Biochemist: A lone arginine sits on one of the helices at this site. What protein does it belong to, and what are we starting with?

Structural biologist: The target is a caspase family protein from Enterobacteriaceae, possibly just one domain, and the site spans helices, strands and a loop. Every structure here is computed, and every effect on binding reflects a prediction model's judgement of the interface, with nothing measured.

Biochemist: So the target sequence is: AETRVALVLGSGTYQTNPLPNALNNAGLIAQTLRDLGFSTVEGADLPQAELRGAVANFMTKVREAGPDSIIFVYLSGLGLQHD

And the starting binder, a nanobody, is: QVKLEESGGGLVQAGGSLRLSCAASERRSSIYGMAWFRQAPGAEREFVAVIHWYNGDTYYADSVKGRFTISRDNAKVTVYLQMNNLKREDTAVYFCAVGSYFSDYDKPEDYDYWGQGTQVTVSS

A model of the two together, with the target as the first chain:
């Protein structure tokens, strides 16, 4: 069967008031991909160590999905670009 | 870095109820999911419940569905687990966990920070 795997990383500010930024494009895209059957790794404003963890998790999913899988990557203004 | 402190564990009779709390502090990392896992003596850590921090979606292990409810208080950065109709097989140390990304929510390796655990014991 066709396996669908996605990585969705977006920008935003997550401190004490995250709600407006939590409705940003990355969150909507991740939900849409899950509705389309994608096993989705979703993150925002990840520091370097946590970013590595998310990418490693995604790569494990890709390895497990096999050669006929569909892979989708969405990257939008990663917070680490200015850190 | 997220520091997690669980509370609310204890001894309860079968059929009873208990409410666990887990407060996050020293928040220097993203919180995308907060979850409860449990571990009985001699067993592997088992997923119980998780809440997606921003959209509020909840997911439960089949063994607790309908009996446990996870909820959150965004202002206090606290997650709760309401456990009703407790059974002997619910006896375990319950761990709070935080993930900085949201993925396969039932895998312990996807969670970055863990509490020390709180014991729940269900007597007959």
């Amino acid at each position: 069967a066709e396996t669908r795997v996605a990585l969705v990383l977006g920008s935003g500010t997550y401190q004490t008031n995250p709600l407006p930024n939590a409705l940003n494009n990355a969150g909507l895209i991740a939900q849409t991909l899950r509705d389309l059957g994608f096993s989705t790794v979703e993150g925002a404003d990840l520091p370097q160590a946590e970013l590595r963890g998310a990418v490693a998790n995604f790569m494990t999913k890709v390895r497990e999905a096999g050669p006929d899988s569909i892979i989708f990557v969405y990257l939008s203004g990663l917070g680490l670009q200015h850190d | 870095q997220v520091k997690l402190e669980e509370s609310g564990g204890g001894l309860v009779q079968a059929g009873g109820s208990l409410r666990l709390s887990c407060a996050a502090s020293e928040r220097r990392s993203s919180i995308y999911g907060m979850a409860w896992f449990r571990q009985a003596p001699g067993a592997e850590r088992e997923f119980v419940a998780v809440i997606h921090w921003y959209n509020g979606d909840t997911y439960y292990a089949d063994s607790v569905k309908g009996r446990f409810t996870i909820s959150r208080d965004n202002a206090k950065v606290t997650v709760y687990l309401q456990m009703n109709n407790l059974k002997r097989e619910d006896t375990a140390v319950y761990f709070c966990a935080v993930g900085s990304y949201f993925s396969d929510y039932d895998k312990p390796e996807d969670y970055d920070y863990w509490g020390q655990g709180t014991q729940v014991t269900v007597s007959s």

Numbering runs sequentially along each chain, and swaps are always in the binder. Might the Y32S/S103T variant be expected to bind more poorly than the start?

Structural biologist: No, it should bind better, and both swaps are kept. The start has no reliable placement on the target. Now T103 in CDR3 hydrogen-bonds to the target's K61 and T40 backbone and rests against V41, while S32 in CDR1 just grazes the target's E42. Threonine's extra methyl plausibly suits a valine neighbour, though either swap could be responsible.

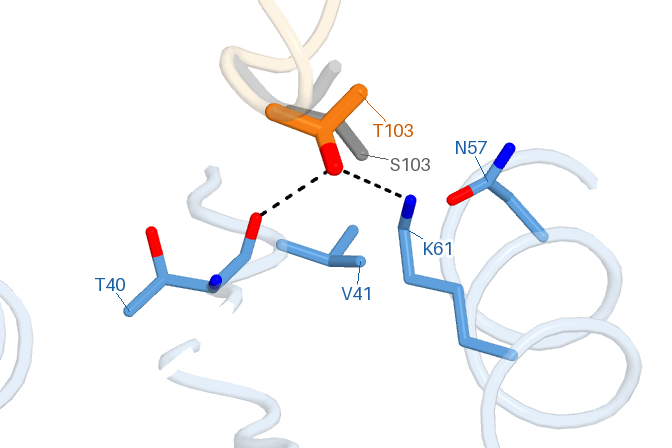
S103T near the target's T40, V41 and K61, with the old side chain gray, the new one orange and target residues blue. Dashes in these pictures mark polar contacts in a single prediction; only those that persist from model to model count as bonds in the text.

Biochemist: What is the impact of S32Y/Y101W on binding strength?

Structural biologist: Predicted strength falls sharply, and the binder loses its defined position. Y101 in CDR3 had lain against the target's V41, G53, A54 and N57. Tryptophan may be too large there, but restoring tyrosine at binder position 32 could also be the problem.

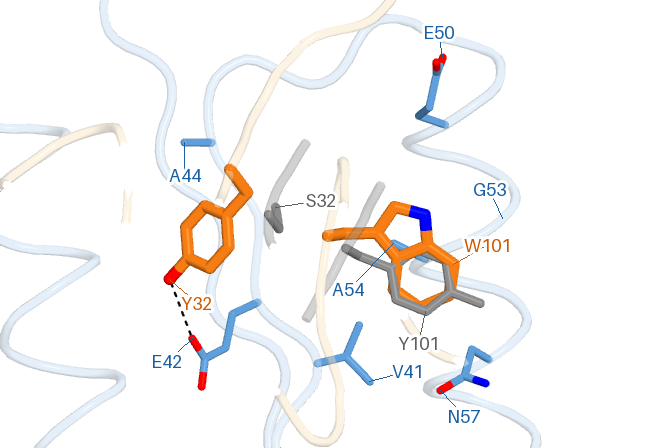
S32Y/Y101W with the target's V41, E42, G53, A54 and N57.

Biochemist: What consequence does S30N/S100A have?

Structural biologist: Binding is predicted to become much weaker, with no convincing pose. Both serines had met the target's E50, S30 in CDR1 through side-chain and backbone hydrogen bonds, and S100 in CDR3 through packing. Small hydroxyl groups may suit that carboxylate, and both go at once.

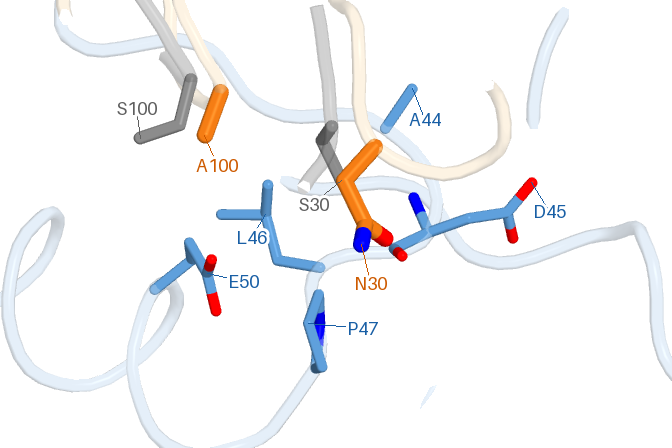
S30N/S100A beside the target's D45, P47 and E50.

Biochemist: How would you describe the impact of S29D/Y59D/S100M?

Structural biologist: Negative, most likely, and the placement becomes uncertain. S29 in CDR1 had hydrogen-bonded to the target's E50, which might repel an aspartate. Methionine adds bulk by that same glutamate, and Y59D removes a CDR2 ring that brushed the target's arginine, R34.

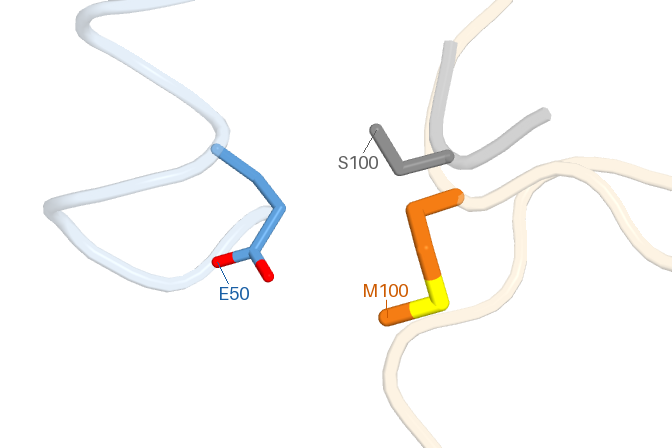
S100M next to the target's E50.

Biochemist: Does G56Q/Y101H/T103I show enhanced predicted affinity over the best design so far?

Structural biologist: No, greatly diminished, and no clear arrangement emerges. G56 in CDR2 had only skimmed the target's N21. Histidine offers less packing surface than Y101, and isoleucine lacks the hydroxyl T103 offers to the target's T40 and K61, so I suspect the CDR3 swaps.

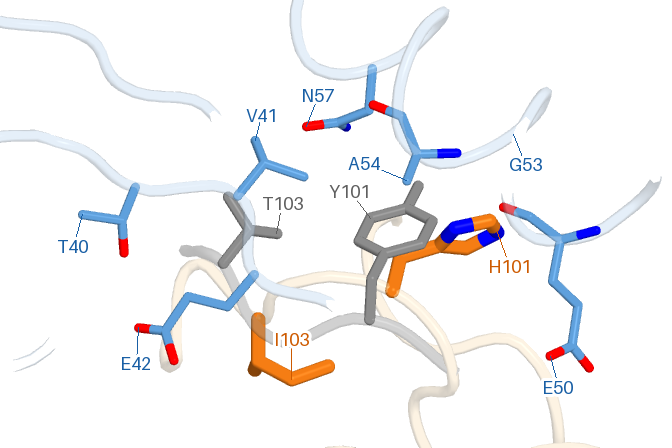
Y101H/T103I laid onto the earlier design's pose, with the target's T40, V41, G53 and A54.

Biochemist: Does S29I/Y54R/N55W compromise binding?

Structural biologist: Yes, the prediction is poorer, and the pose is unresolved. S29 had hydrogen-bonded to the target's E50, and N55 in CDR2 to the target's Q31, while binder Y54 lightly met target residues 20 to 22. Two small polar side chains become larger hydrophobic ones, but their effects can't be separated from the arginine's.

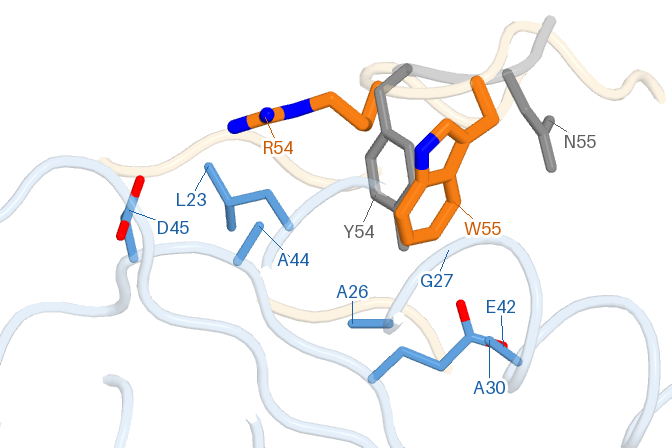
Y54R/N55W near the target's L23, G27, E42 and A44.

Biochemist: Might Y59W/D110S be expected to bind more poorly?

Structural biologist: No, it should bind better, and it becomes the best design so far. W59 packs against the target's R34, which tyrosine had only brushed, and a broad indole is a natural partner for arginine's flat, charged group. Binder D57 gains a salt bridge to that arginine, and Y101 a hydrogen bond to the target's G53 backbone. These gains may outweigh two lost hydrogen bonds, from D110 in CDR3 to the target's N57 and from T103 to the target's K61.

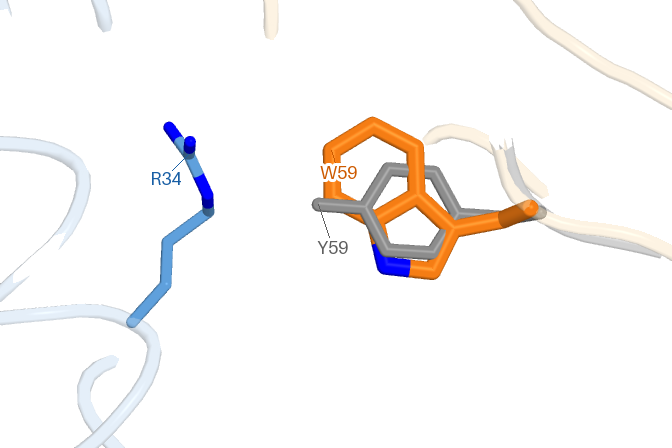
Y59W beside the target's R34.

Biochemist: What does S29N/Y54N/F102Y do to binding strength?

Structural biologist: It is expected to drop steeply, with no dependable pose. S29 had bonded to the target's E50, and Y54 had by now settled on the target's Y14 and A44. F102 in CDR3 had packed on the target's E42 and paired with it backbone to backbone. Tyrosine could keep that pairing, so the lost ring at binder position 54 or the added hydroxyl may matter more.

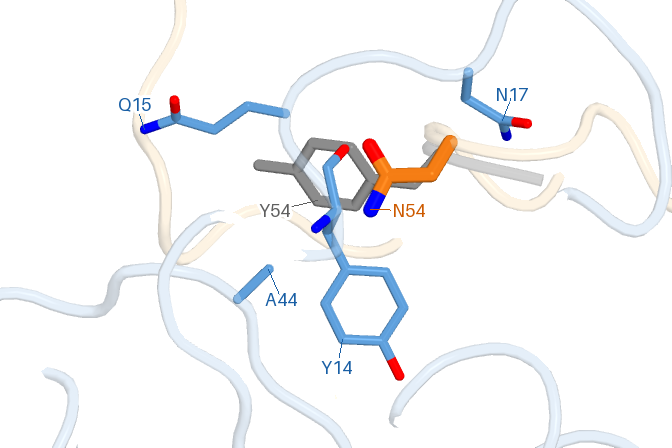
Y54N laid onto the earlier design's pose, with the target's Y14, Q15, N17 and A44.

Biochemist: What follows from S30R/S32R?

Structural biologist: Weaker predicted binding. R32 packs on the target's A44 and hydrogen-bonds to its backbone, more than serine managed. But R30 makes no lasting contact, where S30 had bonded twice to the target's E50. Positive charge near an acidic patch apparently isn't enough.

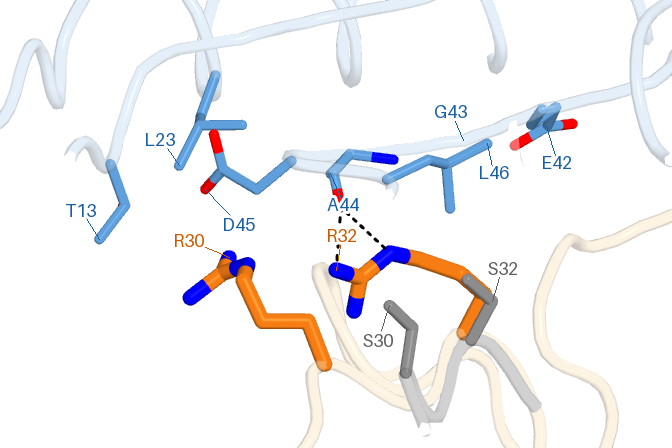
S30R/S32R with the target's E42, G43, A44 and D45.

Biochemist: How would you describe the effect of S30P/H52R?

Structural biologist: Strongly negative, most likely. Proline packs on the target's P47 and E50 but cannot donate serine's hydrogen bonds. In CDR2, R52 turns histidine's hydrogen bond with the target's E42 into a salt bridge, yet brings positive charge close to the target's R34. The binder shifts, and despite new contacts elsewhere, its D57 and W59 both let go of that arginine, perhaps because of the repulsion.

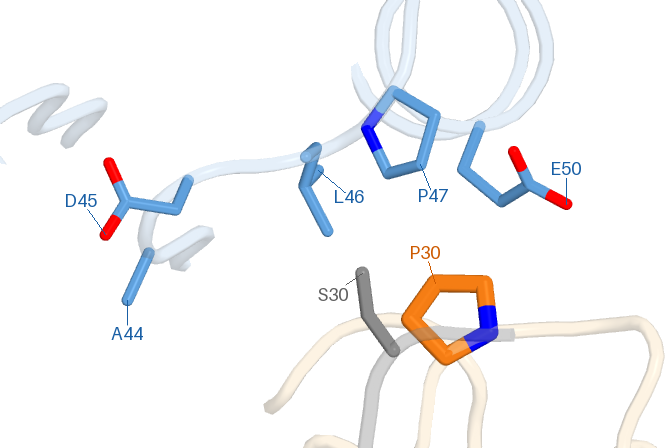
S30P near the target's D45, P47 and E50.

Biochemist: Is predicted affinity enhanced in W53F/Y101Q?

Structural biologist: No, it is much diminished. Neither ring at CDR2 position 53 holds a steady target contact. Q101 still touches the target's V41 and A54 and hydrogen-bonds to N57, but loses tyrosine's packing on the target's G53 and N57 and its bond to the G53 backbone. That suggests a need for the ring, though W53F could act indirectly.

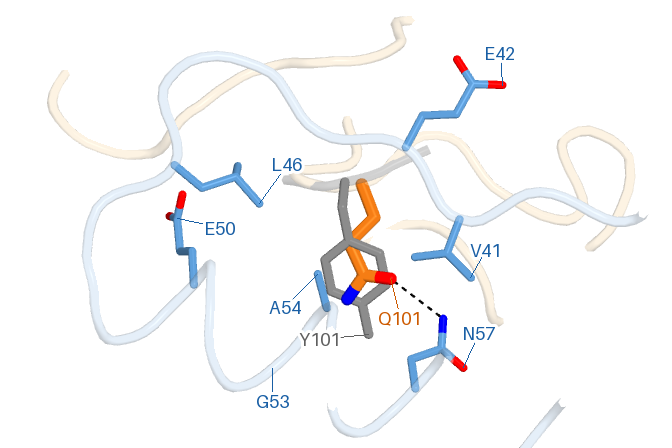
Y101Q with the target's V41, G53, A54 and N57.

Biochemist: Does G56R/Y101F/F102W compromise binding relative to the best design so far?

Structural biologist: Yes, severely in the prediction, and the binder finds no settled position. F101 lacks the hydroxyl to bond with the target's G53 backbone, and W102 enlarges the ring lying on the target's E42. G56 had no steady contact, though replacing glycine may strain CDR2.

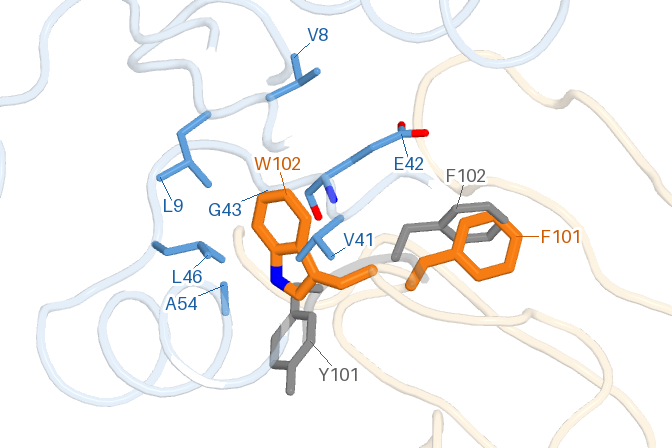
Y101F/F102W laid onto the earlier design's pose, with the target's V41, E42, L46 and A54.

Biochemist: Might N55T/F102H/T103D be expected to bind more poorly?

Structural biologist: Yes, far poorer binding is expected, without a trustworthy pose. N55 had only glanced off the target's L19 and R34. F102 and T103 had lain along the target strand from T40 to E42, and a more polar ring and a negative charge probably fit badly against its valine and glutamate.

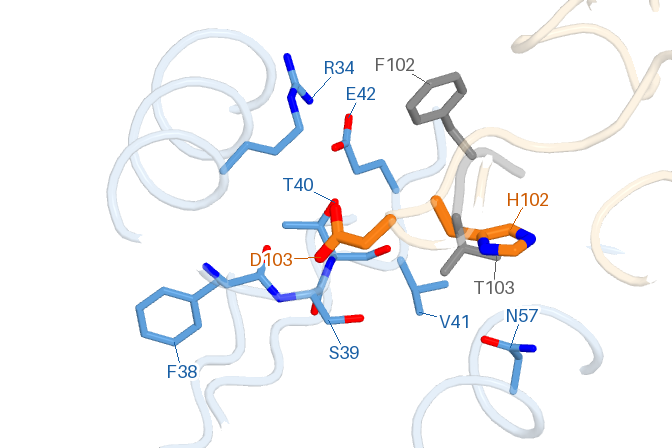
F102H/T103D laid onto the earlier design's pose, with the target's T40, V41 and E42.

Biochemist: What is the impact of S29N/Y54F/N55K on binding strength?

Structural biologist: Predicted strength increases, and all three swaps carry forward. The binder shifts, and F54 lies on the target helix at N24, G27 and L28, a surface that may suit a ring without a hydroxyl. Binder W53 now packs on the target's G27 and A44, and H52 hydrogen-bonds to the target's R34. N29 and K55 make only faint contact, with the target's A44 and L28 respectively. The hydrogen bonds from binder positions 29 and 30 to the target's E50 disappear, so they seem dispensable in this pose.

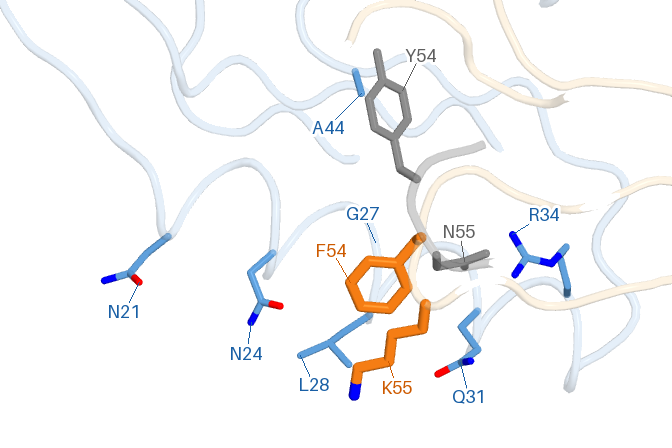
Y54F/N55K with the target's N24, G27, L28 and R34.

Biochemist: What consequence does S30R/G33L have?

Structural biologist: Modelled binding becomes far weaker, and the placement is no longer clear. S30 had only grazed the target's A44 and D45, and G33 in CDR1 had no steady contact, so lost contacts don't explain it. Leucine may crowd the binder's own loops.

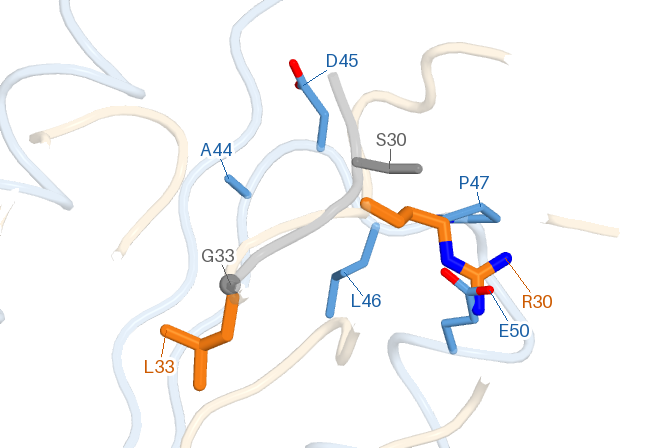
S30R/G33L laid onto the earlier design's pose, with the target's A44, D45, P47 and E50.

Biochemist: How would you describe the impact of F54Y/Y101W?

Structural biologist: Very negative, most likely, with no credible pose. The hydroxyl returns where F54 had met the target's N24, G27 and L28. Tryptophan replaces a tyrosine fitted among the target's V41, L46, G53, A54 and N57. Either could disturb a close fit.

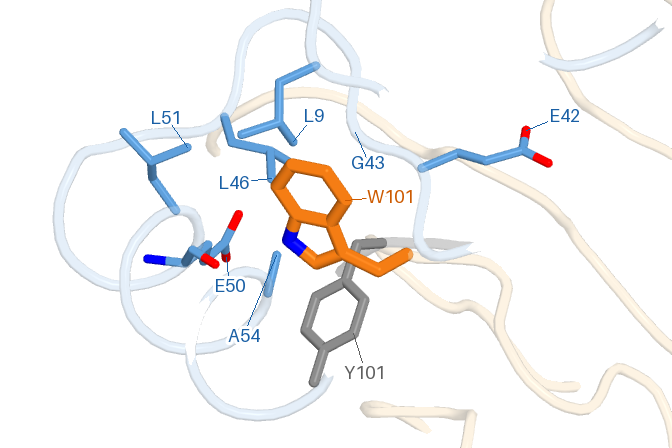
Y101W laid onto the earlier design's pose, with the target's L46, E50 and A54.

Biochemist: Does S30R/S110F show enhanced predicted affinity?

Structural biologist: No, diminished. R30 rests on the target's P47 instead of grazing A44 and D45, and forms no salt bridge. F110 just reaches the target's N57, where serine had no steady contact. These small changes don't account for the decline.

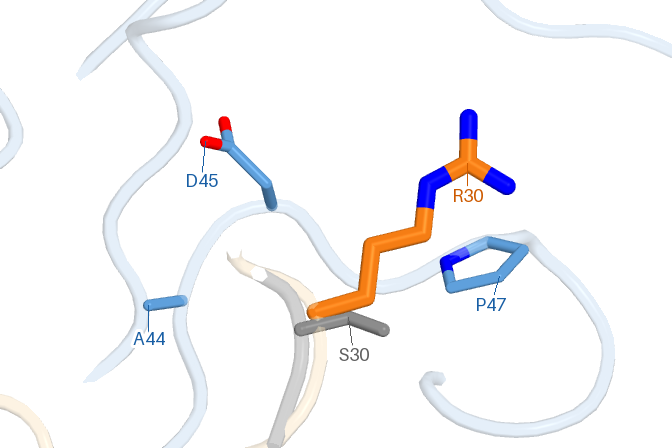
S30R near the target's A44, D45 and P47.

Biochemist: Which design comes out best overall?

Structural biologist: The one carrying S29N/Y32S/Y54F/N55K/Y59W/S103T/D110S. It has a confidently modelled interface and is predicted to bind far better than the start.

Its sequence is: QVKLEESGGGLVQAGGSLRLSCAASERRNSISGMAWFRQAPGAEREFVAVIHWFKGDTWYADSVKGRFTISRDNAKVTVYLQMNNLKREDTAVYFCAVGSYFTDYDKPESYDYWGQGTQVTVSS

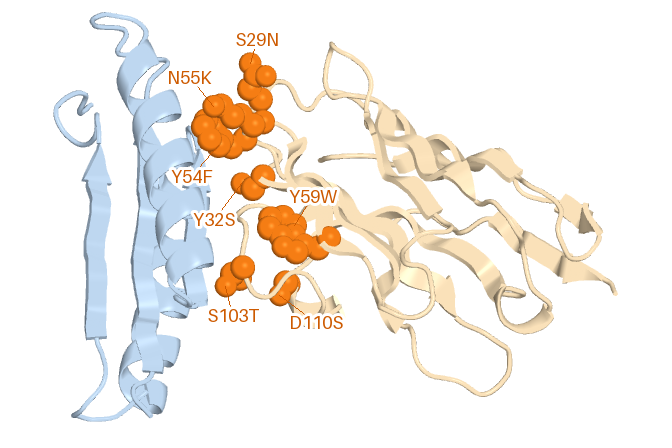
The final complex, with the target pale blue, the binder pale orange and side chains that differ from the start as orange spheres.

Biochemist: So what does this target want from a binder?

Structural biologist: The predictions favor two gripping surfaces. In CDR3, tyrosine at 101 spans the target's V41, L46, G53, A54 and N57 and bonds to the G53 backbone. F102 and T103 supply a nonpolar ring and a small hydroxyl side chain along the target's T40 to E42 strand. Flanking them, small S100 meets the target's E50, and acidic D104 pairs with the target's K61.

In CDR2, the predictions favor surrounding the target's R34 with a broad ring at 59, an acid at 57 and a hydrogen-bonding histidine at 52. Aromatic W53 and F54 cover the target helix around G27.

They disfavor replacing binder residues 101 or 102, putting arginine at 30, or bringing positive charge from position 52 toward the target's R34. Since every step combines swaps, each of these preferences remains an inference.